Designing a minibinder for S-adenosyl-L-methionine hydrolase

The target is S-adenosyl-L-methionine hydrolase: MIYTKEPANKVFVFVTAYRGHESLEVNEKMLKGLVRTIKTYPGAYGNIRDENVQGCFKEAGMPAATQERTLKVECTVKQATELTWLACKTYSQDAVLVVNSQTHTAALWSIEDVGEYPQAYPTLKEVALGATLQQVDEPKGECYSVIGGQYWEVV

The binder starts as: NILKEIGFDEKKYELLSKKEEKEDEDLTVVTYRFKDKKTGNTVILIVIIFDEGIFYHMFNEDRLKEVEQ

All structures and binding effects here are computed predictions, and experiments might show something different.

Step 1. We begin with two substitutions in the binder, phenylalanine 50 to leucine in strand 3 and histidine 57 to phenylalanine in strand 4. The starting design has no reliable placement on the target, so neither old residue has a known partner. The variant scores below the start and is set aside. It has no dependable placement either, so contacts cannot tell us why.

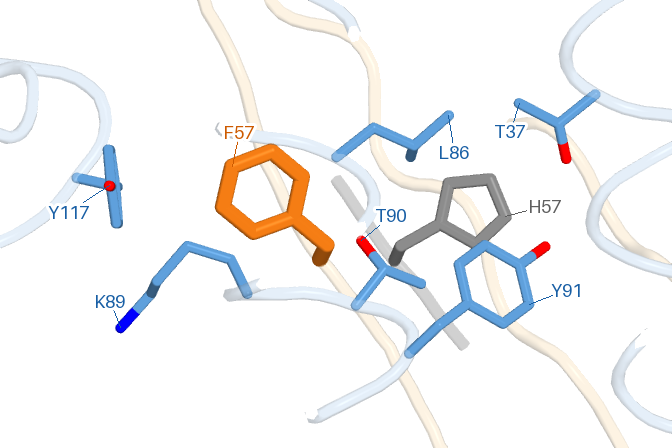
Histidine 57 to phenylalanine near the target's Leu86, Thr90 and Tyr91, with the old side chain gray, the new one orange and target residues blue. Only one of the repeated predictions is pictured each time, with dashes for its possible hydrogen bonds; the description keeps to bonds found in a majority of the models.

Step 2. Next come isoleucine 46 to glutamate in strand 3 and glutamate 68 to proline in helix 2, again with no established contacts. The score is essentially unchanged, and we keep the starting design. The model still cannot place the binder, so this tie says little about either position.

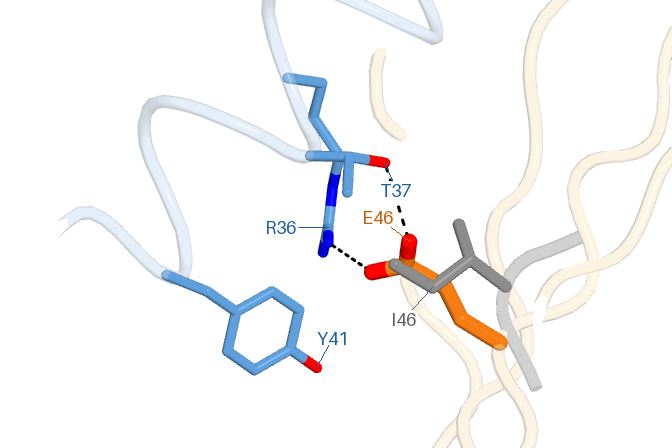
Isoleucine 46 to glutamate, with the target's Arg36, Thr37 and Tyr41.

Step 3. Now we try histidine 57 to asparagine alone, still with no known partner for the histidine. Predicted affinity increases, and this becomes the working design. The binder now has a credible placement, with Asn57 hydrogen-bonding to the target's Tyr45 and resting against its Leu86. A compact amide probably suits this partly polar spot better than a ring does.

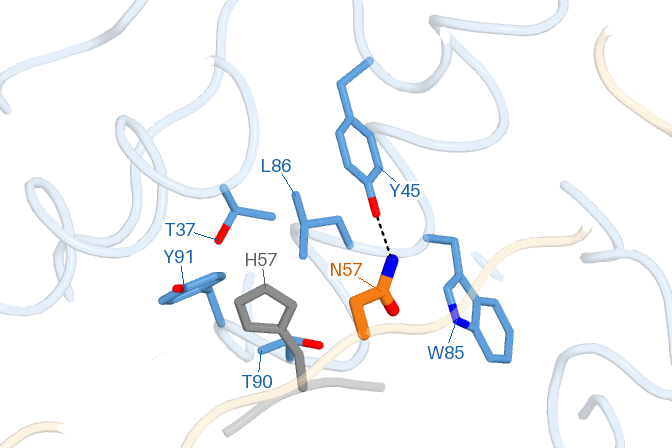
Histidine 57 to asparagine, with target residues including Tyr45, Leu86 and Thr90.

Step 4. In helix 2 we change valine 67 to aspartate. The valine only grazes the target's Lys78. The variant scores level with the working design and is not kept. Asp67 lies against Lys78 and forms a salt bridge with it, while the binder's Glu52 loses contact with the target's Lys29. That loss, or the modest worth of an exposed ion pair, may explain the tie.

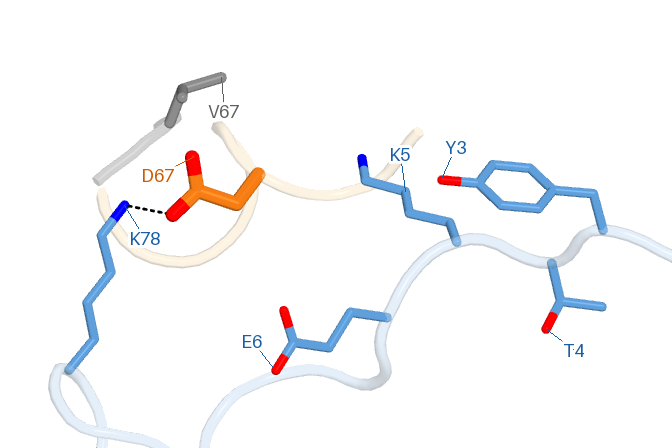
Valine 67 to aspartate, with the target's Lys78, Lys5 and Glu6.

Step 5. This step combines leucine 27 to methionine, leucine 64 to valine and valine 67 to aspartate. Leu27, in strand 2, touches the target's Lys32; in helix 2, Leu64 meets its Ala44 and Glu82, and Val67 skims its Lys78. The combination is superior by the score, and we carry all three forward. Met27 reaches the target's Arg36 as well as Lys32, Val64 settles on Gly43 and Ala44, and Asp67 leans on Lys78. The binder's Phe55 also gains contact with the target's Tyr91, and Met58 a backbone hydrogen bond to its Tyr117. Since Asp67 alone made no difference, the benefit probably involves at least one of the other substitutions.

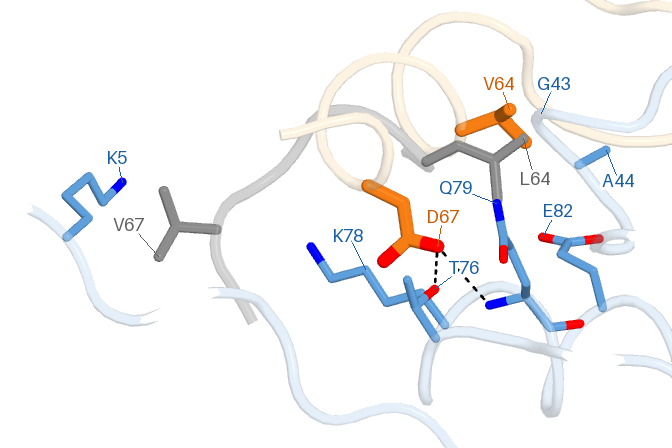
Leucine 64 to valine and valine 67 to aspartate, with target residues including Gly43, Ala44, Lys78 and Glu82.

Step 6. We take glutamate 21 to lysine, methionine 27 to tyrosine and phenylalanine 59 to methionine. Glu21, in strand 1, pairs with the target's Arg36, and Met27 lies along its Lys32 and Arg36. Phe59, in strand 4, sits against the target's Tyr41, Ala44 and Tyr45, with a backbone hydrogen bond to Tyr117. Predicted affinity decreases sharply, and we discard the variant. Its placement becomes uncertain. A positive charge facing Arg36, a bulkier residue at 27 and the missing ring at 59 could each contribute.

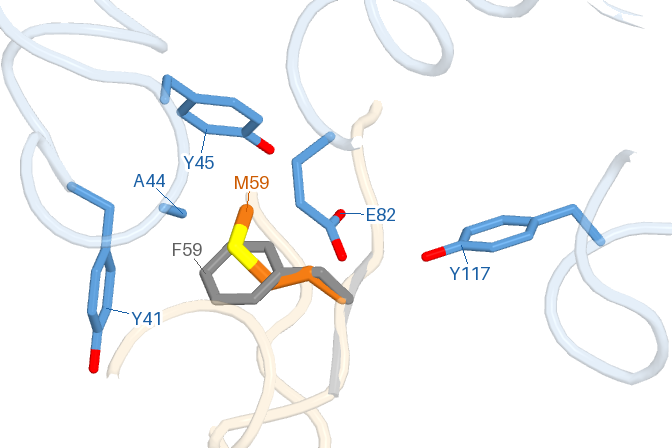
Phenylalanine 59 to methionine, overlaid on the earlier design's pose, with target residues including Tyr41, Ala44 and Tyr45.

Step 7. Here the substitutions are valine 29 to alanine in strand 2 and glutamate 68 to asparagine in helix 2. Val29 touches the target's Arg36, and Glu68 just brushes its Gly43. The pair scores above the working design, and both are adopted. Ala29 keeps the Arg36 contact, while Asn68 hydrogen-bonds to the backbone of Gly43. The binder's Asn60 gains a backbone hydrogen bond to the target's Tyr121, and Asp26 gives up a salt bridge to its Lys32. A closer fit at 29 or the new bond at 68 may help, but we cannot separate them.

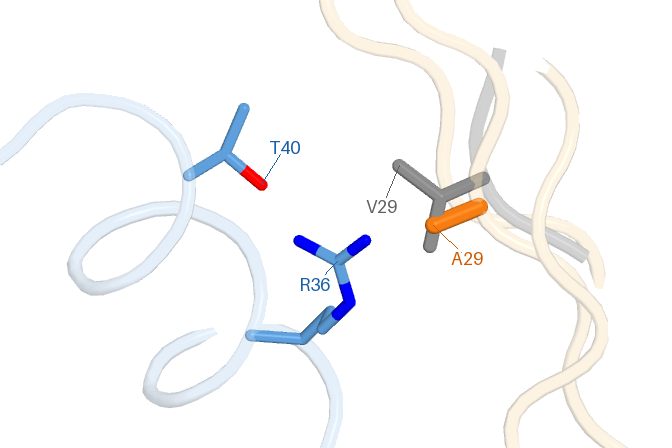
Valine 29 to alanine, with the target's Arg36 and Thr40.

Step 8. We try leucine 15 to glutamine, isoleucine 49 to valine and tyrosine 56 to alanine, in strands 1, 3 and 4. Only Tyr56 has a lasting contact, a backbone hydrogen bond to the target's Thr90. Predicted affinity holds steady, and the working design stays. Ala56 keeps that bond, which suggests the ring is dispensable, and Gln15 and Val49 remain off the interface. The binder's Asn57 gains a hydrogen bond to Thr90, while Asn60 loses its bond to the target's Tyr121.

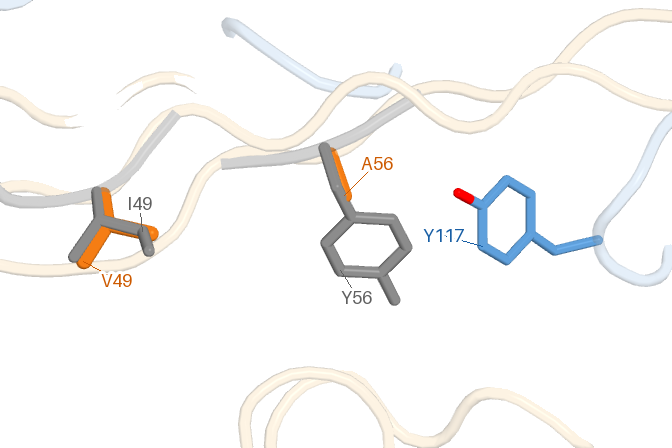
Tyrosine 56 to alanine and isoleucine 49 to valine, with the target's Tyr117.

Step 9. Consider isoleucine 44 to methionine in strand 3, with lysine 65 to methionine in helix 2. Ile44 rests on the target's Tyr41, which Lys65 scarcely reaches. By the score this variant is far inferior, and we drop it. Both methionines contact Tyr41, the binder's Val64 meets the target's Glu82, and its Arg63 comes close to the target's Lys78. Crowding around the tyrosine may shift helix 2 and bring those positive charges together.

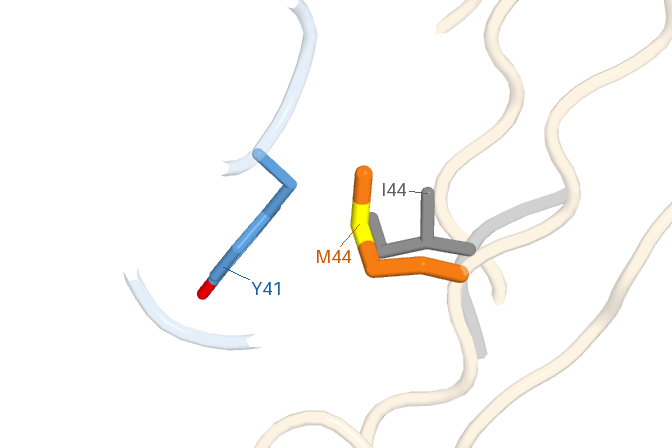
Isoleucine 44 to methionine, with the target's Tyr41.

Step 10. We change isoleucine 44 to valine alone, shortening the side chain that rests on the target's Tyr41. The score hardly moves, so Ile44 remains. Val44 only just reaches the ring, suggesting that close packing from this position is worth little.

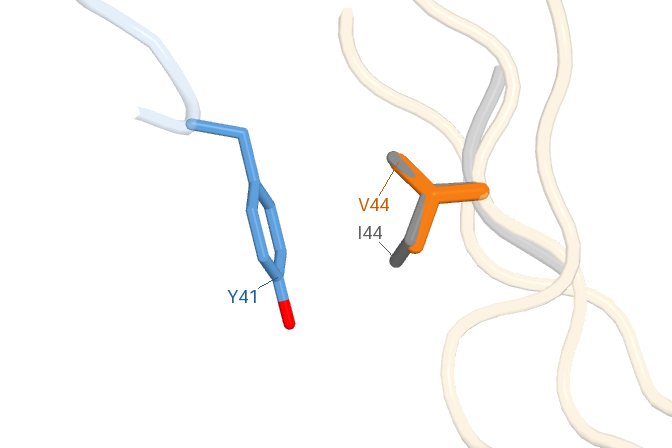
Isoleucine 44 to valine, with the target's Tyr41.

Step 11. Now come aspartate 24 to glutamate in strand 1 and isoleucine 48 to histidine in strand 3. Asp24 forms a salt bridge with the target's Lys32, and Ile48 lies against its Arg36. The result scores far below the working design and is rejected. No trustworthy placement remains. Since position 24 keeps its charge, the polar ring at 48 is the likelier cause, though neither substitution is tested alone.

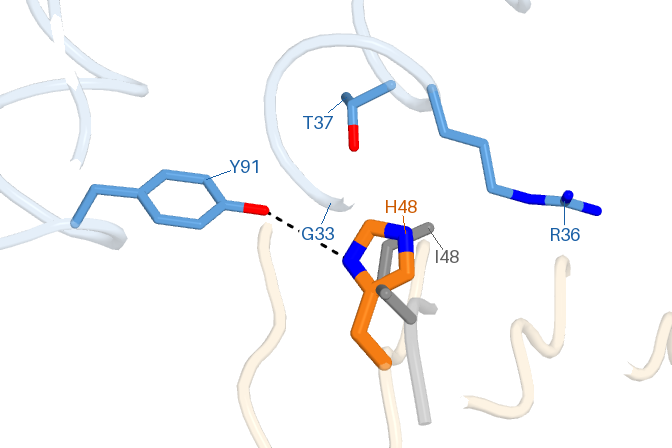
Isoleucine 48 to histidine, with the target's Gly33, Arg36, Thr37 and Tyr91.

Step 12. We pair glutamate 21 to aspartate with phenylalanine 55 to tyrosine. Glu21 makes a salt bridge with the target's Arg36, and Phe55, in strand 4, nestles against its Met30, Thr90 and Tyr91. Predicted affinity is about the same, and neither is kept. Asp21 and Tyr55 preserve these contacts, so an acid and an aromatic ring appear to be enough.

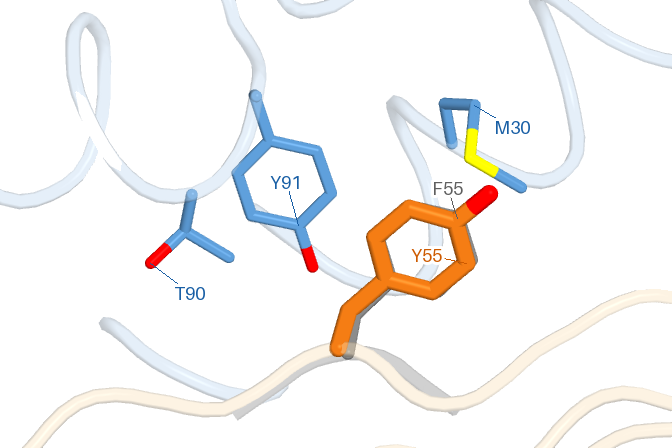
Phenylalanine 55 to tyrosine, with the target's Met30, Thr90 and Tyr91.

Step 13. In strand 2 we change lysine 35 to arginine, where the lysine has no persistent partner on the target. The two versions score alike, and we keep the lysine. Arg35 also stays off the interface. The bond from the binder's Asn60 to the target's Tyr121 disappears at no evident cost.

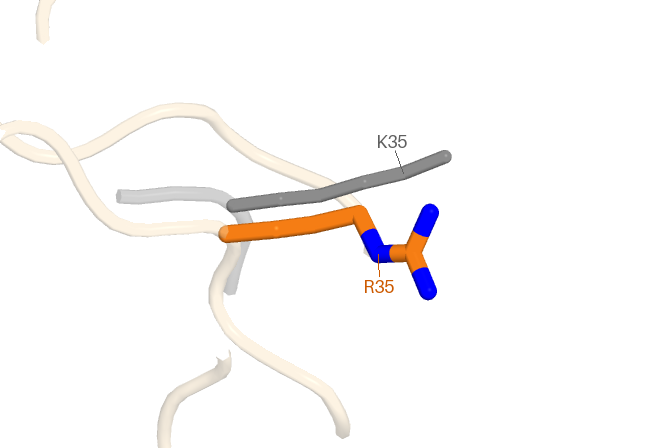
Lysine 35 to arginine, with no target residue near enough to draw.

Step 14. Next is glutamate 61 to isoleucine in helix 2. Glu61 both lies against the target's Tyr41 and hydrogen-bonds to it. We see a large decrease in predicted affinity, so the glutamate stays. Ile61 touches the ring but cannot make the hydrogen bond. The binder's Asn68 also loses its bond to the target's Gly43, and Val64 meets its Glu82, suggesting that Glu61 helps position the helix.

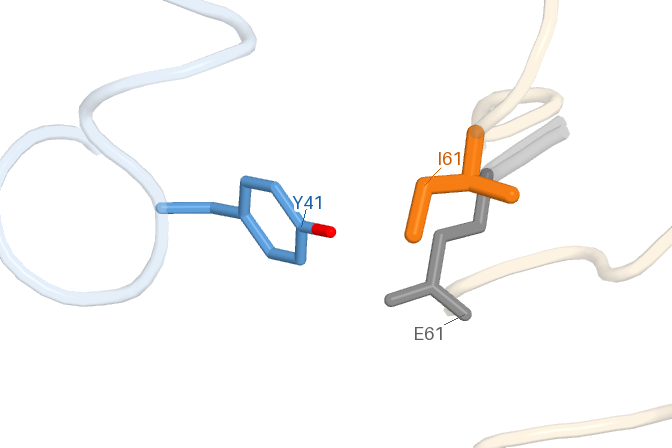
Glutamate 61 to isoleucine, with the target's Tyr41.

Step 15. We combine isoleucine 46 to serine with phenylalanine 59 to tyrosine. Ile46 covers the target's Thr37 and Thr40, and Phe59 touches its Tyr41, Ala44 and Tyr45. This variant is much inferior by the score and is not retained. Ser46 leaves the threonines to touch and hydrogen-bond with Tyr41, as the binder's Thr31 now does, while Glu61 loses its hold on that residue. Tyr59 no longer reaches Tyr45, and the binder's Tyr56 meets the target's Pro118. The new polar contacts apparently cannot replace the original nonpolar fit and the Glu61 bond.

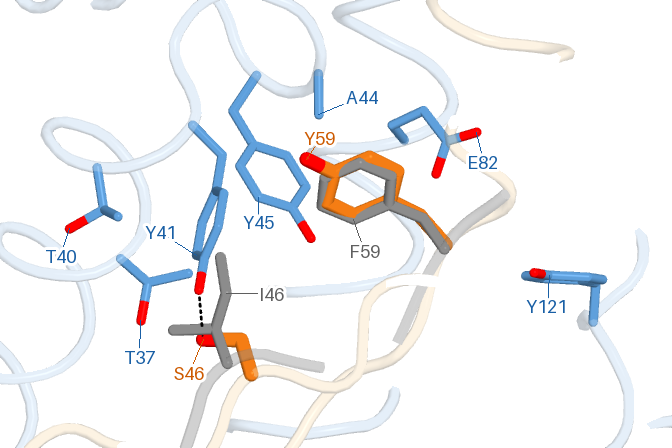
Phenylalanine 59 to tyrosine and isoleucine 46 to serine, with target residues including Thr37, Thr40, Tyr41 and Tyr45.

Step 16. We try glutamate 61 to aspartate, keeping the charge of the residue that touches and hydrogen-bonds to the target's Tyr41. It scores far below the working design, which stands. Asp61, one carbon shorter, makes only glancing contact and no hydrogen bond. Charge alone therefore seems insufficient without the reach.

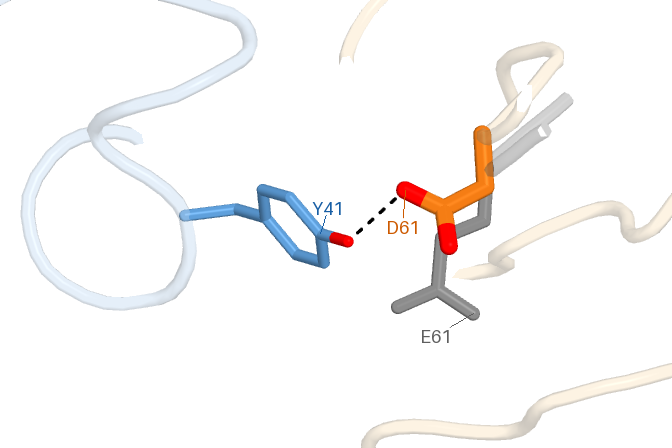
Glutamate 61 to aspartate, with the target's Tyr41.

Step 17. In strand 2 we take valine 30 to isoleucine, at a position with no regular target contact. Predicted affinity shows no real change, and Val30 stays. Ile30 finds no partner either. Once more the binder's Asn60 loses its bond to the target's Tyr121, which looks expendable.

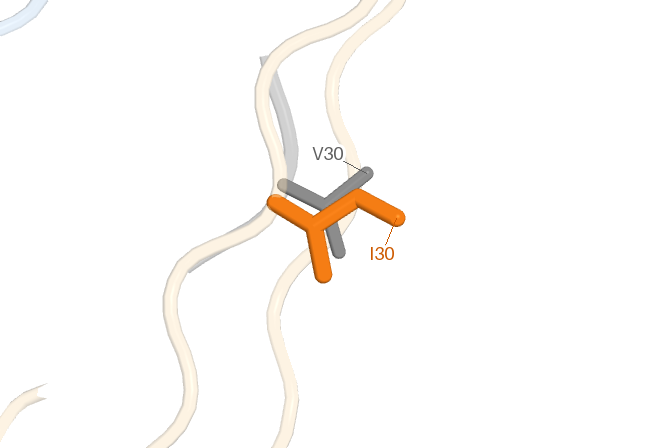
Valine 30 to isoleucine, with no target residue within drawing range.

Step 18. The substitutions here are isoleucine 48 to lysine and tyrosine 56 to phenylalanine. Ile48 lies against the target's Arg36, and the backbone of Tyr56 bonds to its Thr90. Predicted affinity decreases steeply, and we keep neither. The model can no longer place the binder reliably. Position 56 accepted even alanine in step 8, so suspicion falls on Lys48, which replaces nonpolar packing with a positive charge beside Arg36.

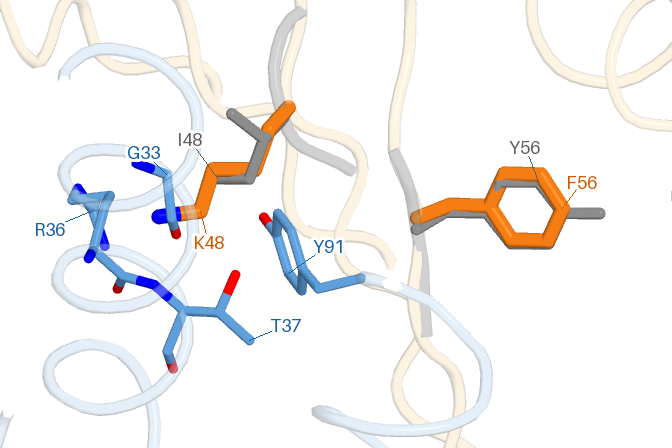
Isoleucine 48 to lysine and tyrosine 56 to phenylalanine, overlaid on the earlier design's pose, with target residues including Arg36 and Tyr91.

Step 19. We change phenylalanine 59 to valine and glutamate 61 to methionine. Both old residues touch the target's Tyr41; Glu61 also hydrogen-bonds to it, and Phe59 extends to Ala44 and Tyr45. The pair is markedly inferior by the score and is set aside. Val59 keeps Ala44 and Tyr45 but loses Tyr41, which Met61 touches without a hydrogen bond. The binder's Asn68 loses its bond to the target's Gly43, while Asp26 comes against its Lys29. The missing bond at 61 may be explanation enough, given steps 14 and 16.

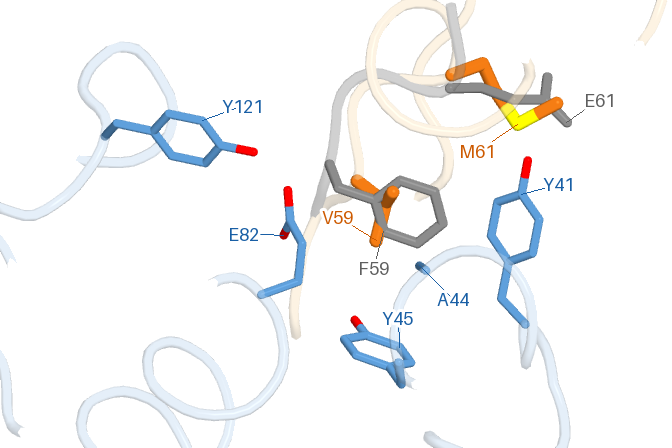
Phenylalanine 59 to valine and glutamate 61 to methionine, with target residues including Tyr41, Ala44 and Tyr45.

The best design overall comes from step 7 and carries Met27, Ala29, Asn57, Val64, Asp67 and Asn68. It scores far above the start, with a confidently predicted interface.

Its sequence is: NILKEIGFDEKKYELLSKKEEKEDEDMTAVTYRFKDKKTGNTVILIVIIFDEGIFYNMFNEDRVKEDNQ

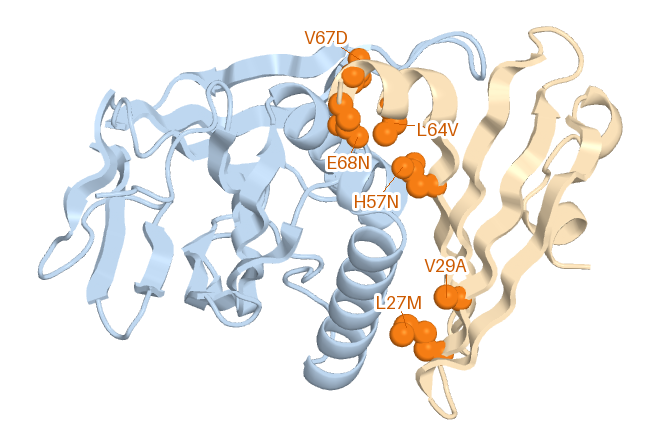
The whole final complex, with the target pale blue, the binder pale orange and side chains that differ from the start as orange spheres.

So what does this target want? The clearest preferences in the predictions are for a small amide at binder position 57, bonding to the target's Tyr45, and glutamate at 61, long enough to bond to its Tyr41.

They also favor a nonpolar center, though this evidence comes from combined substitutions and modelled contacts. The binder's Ile46 covers the target's Thr37 and Thr40, Ile48 meets Arg36, and Phe59 rests on Tyr41, Ala44 and Tyr45. Its Phe50 lies over the target's Lys29, Met30 and Gly33, and either phenylalanine or tyrosine at 55 fits against Met30, Thr90 and Tyr91.

Around that center, acids complement the target's positive charges: binder positions 21 and 23 face Arg36, 24 faces Lys32, 26 and 52 face Lys29, and 67 faces Lys78. The binder's Arg63 pairs with the target's Glu82. Methionine at 27, small residues at 29 and 64, and asparagine at 68 belong to favored combinations. Positions 15, 30, 35, 49 and 56 tolerate the substitutions tried, and 44 accepts valine.

The predictions argue against shortening Glu61 or making it nonpolar. Less directly, they discourage positive charge beside the target's Arg36, polar residues at binder positions 46 and 48, replacing Phe59, and crowding the target's Tyr41 with methionines at 44 and 65.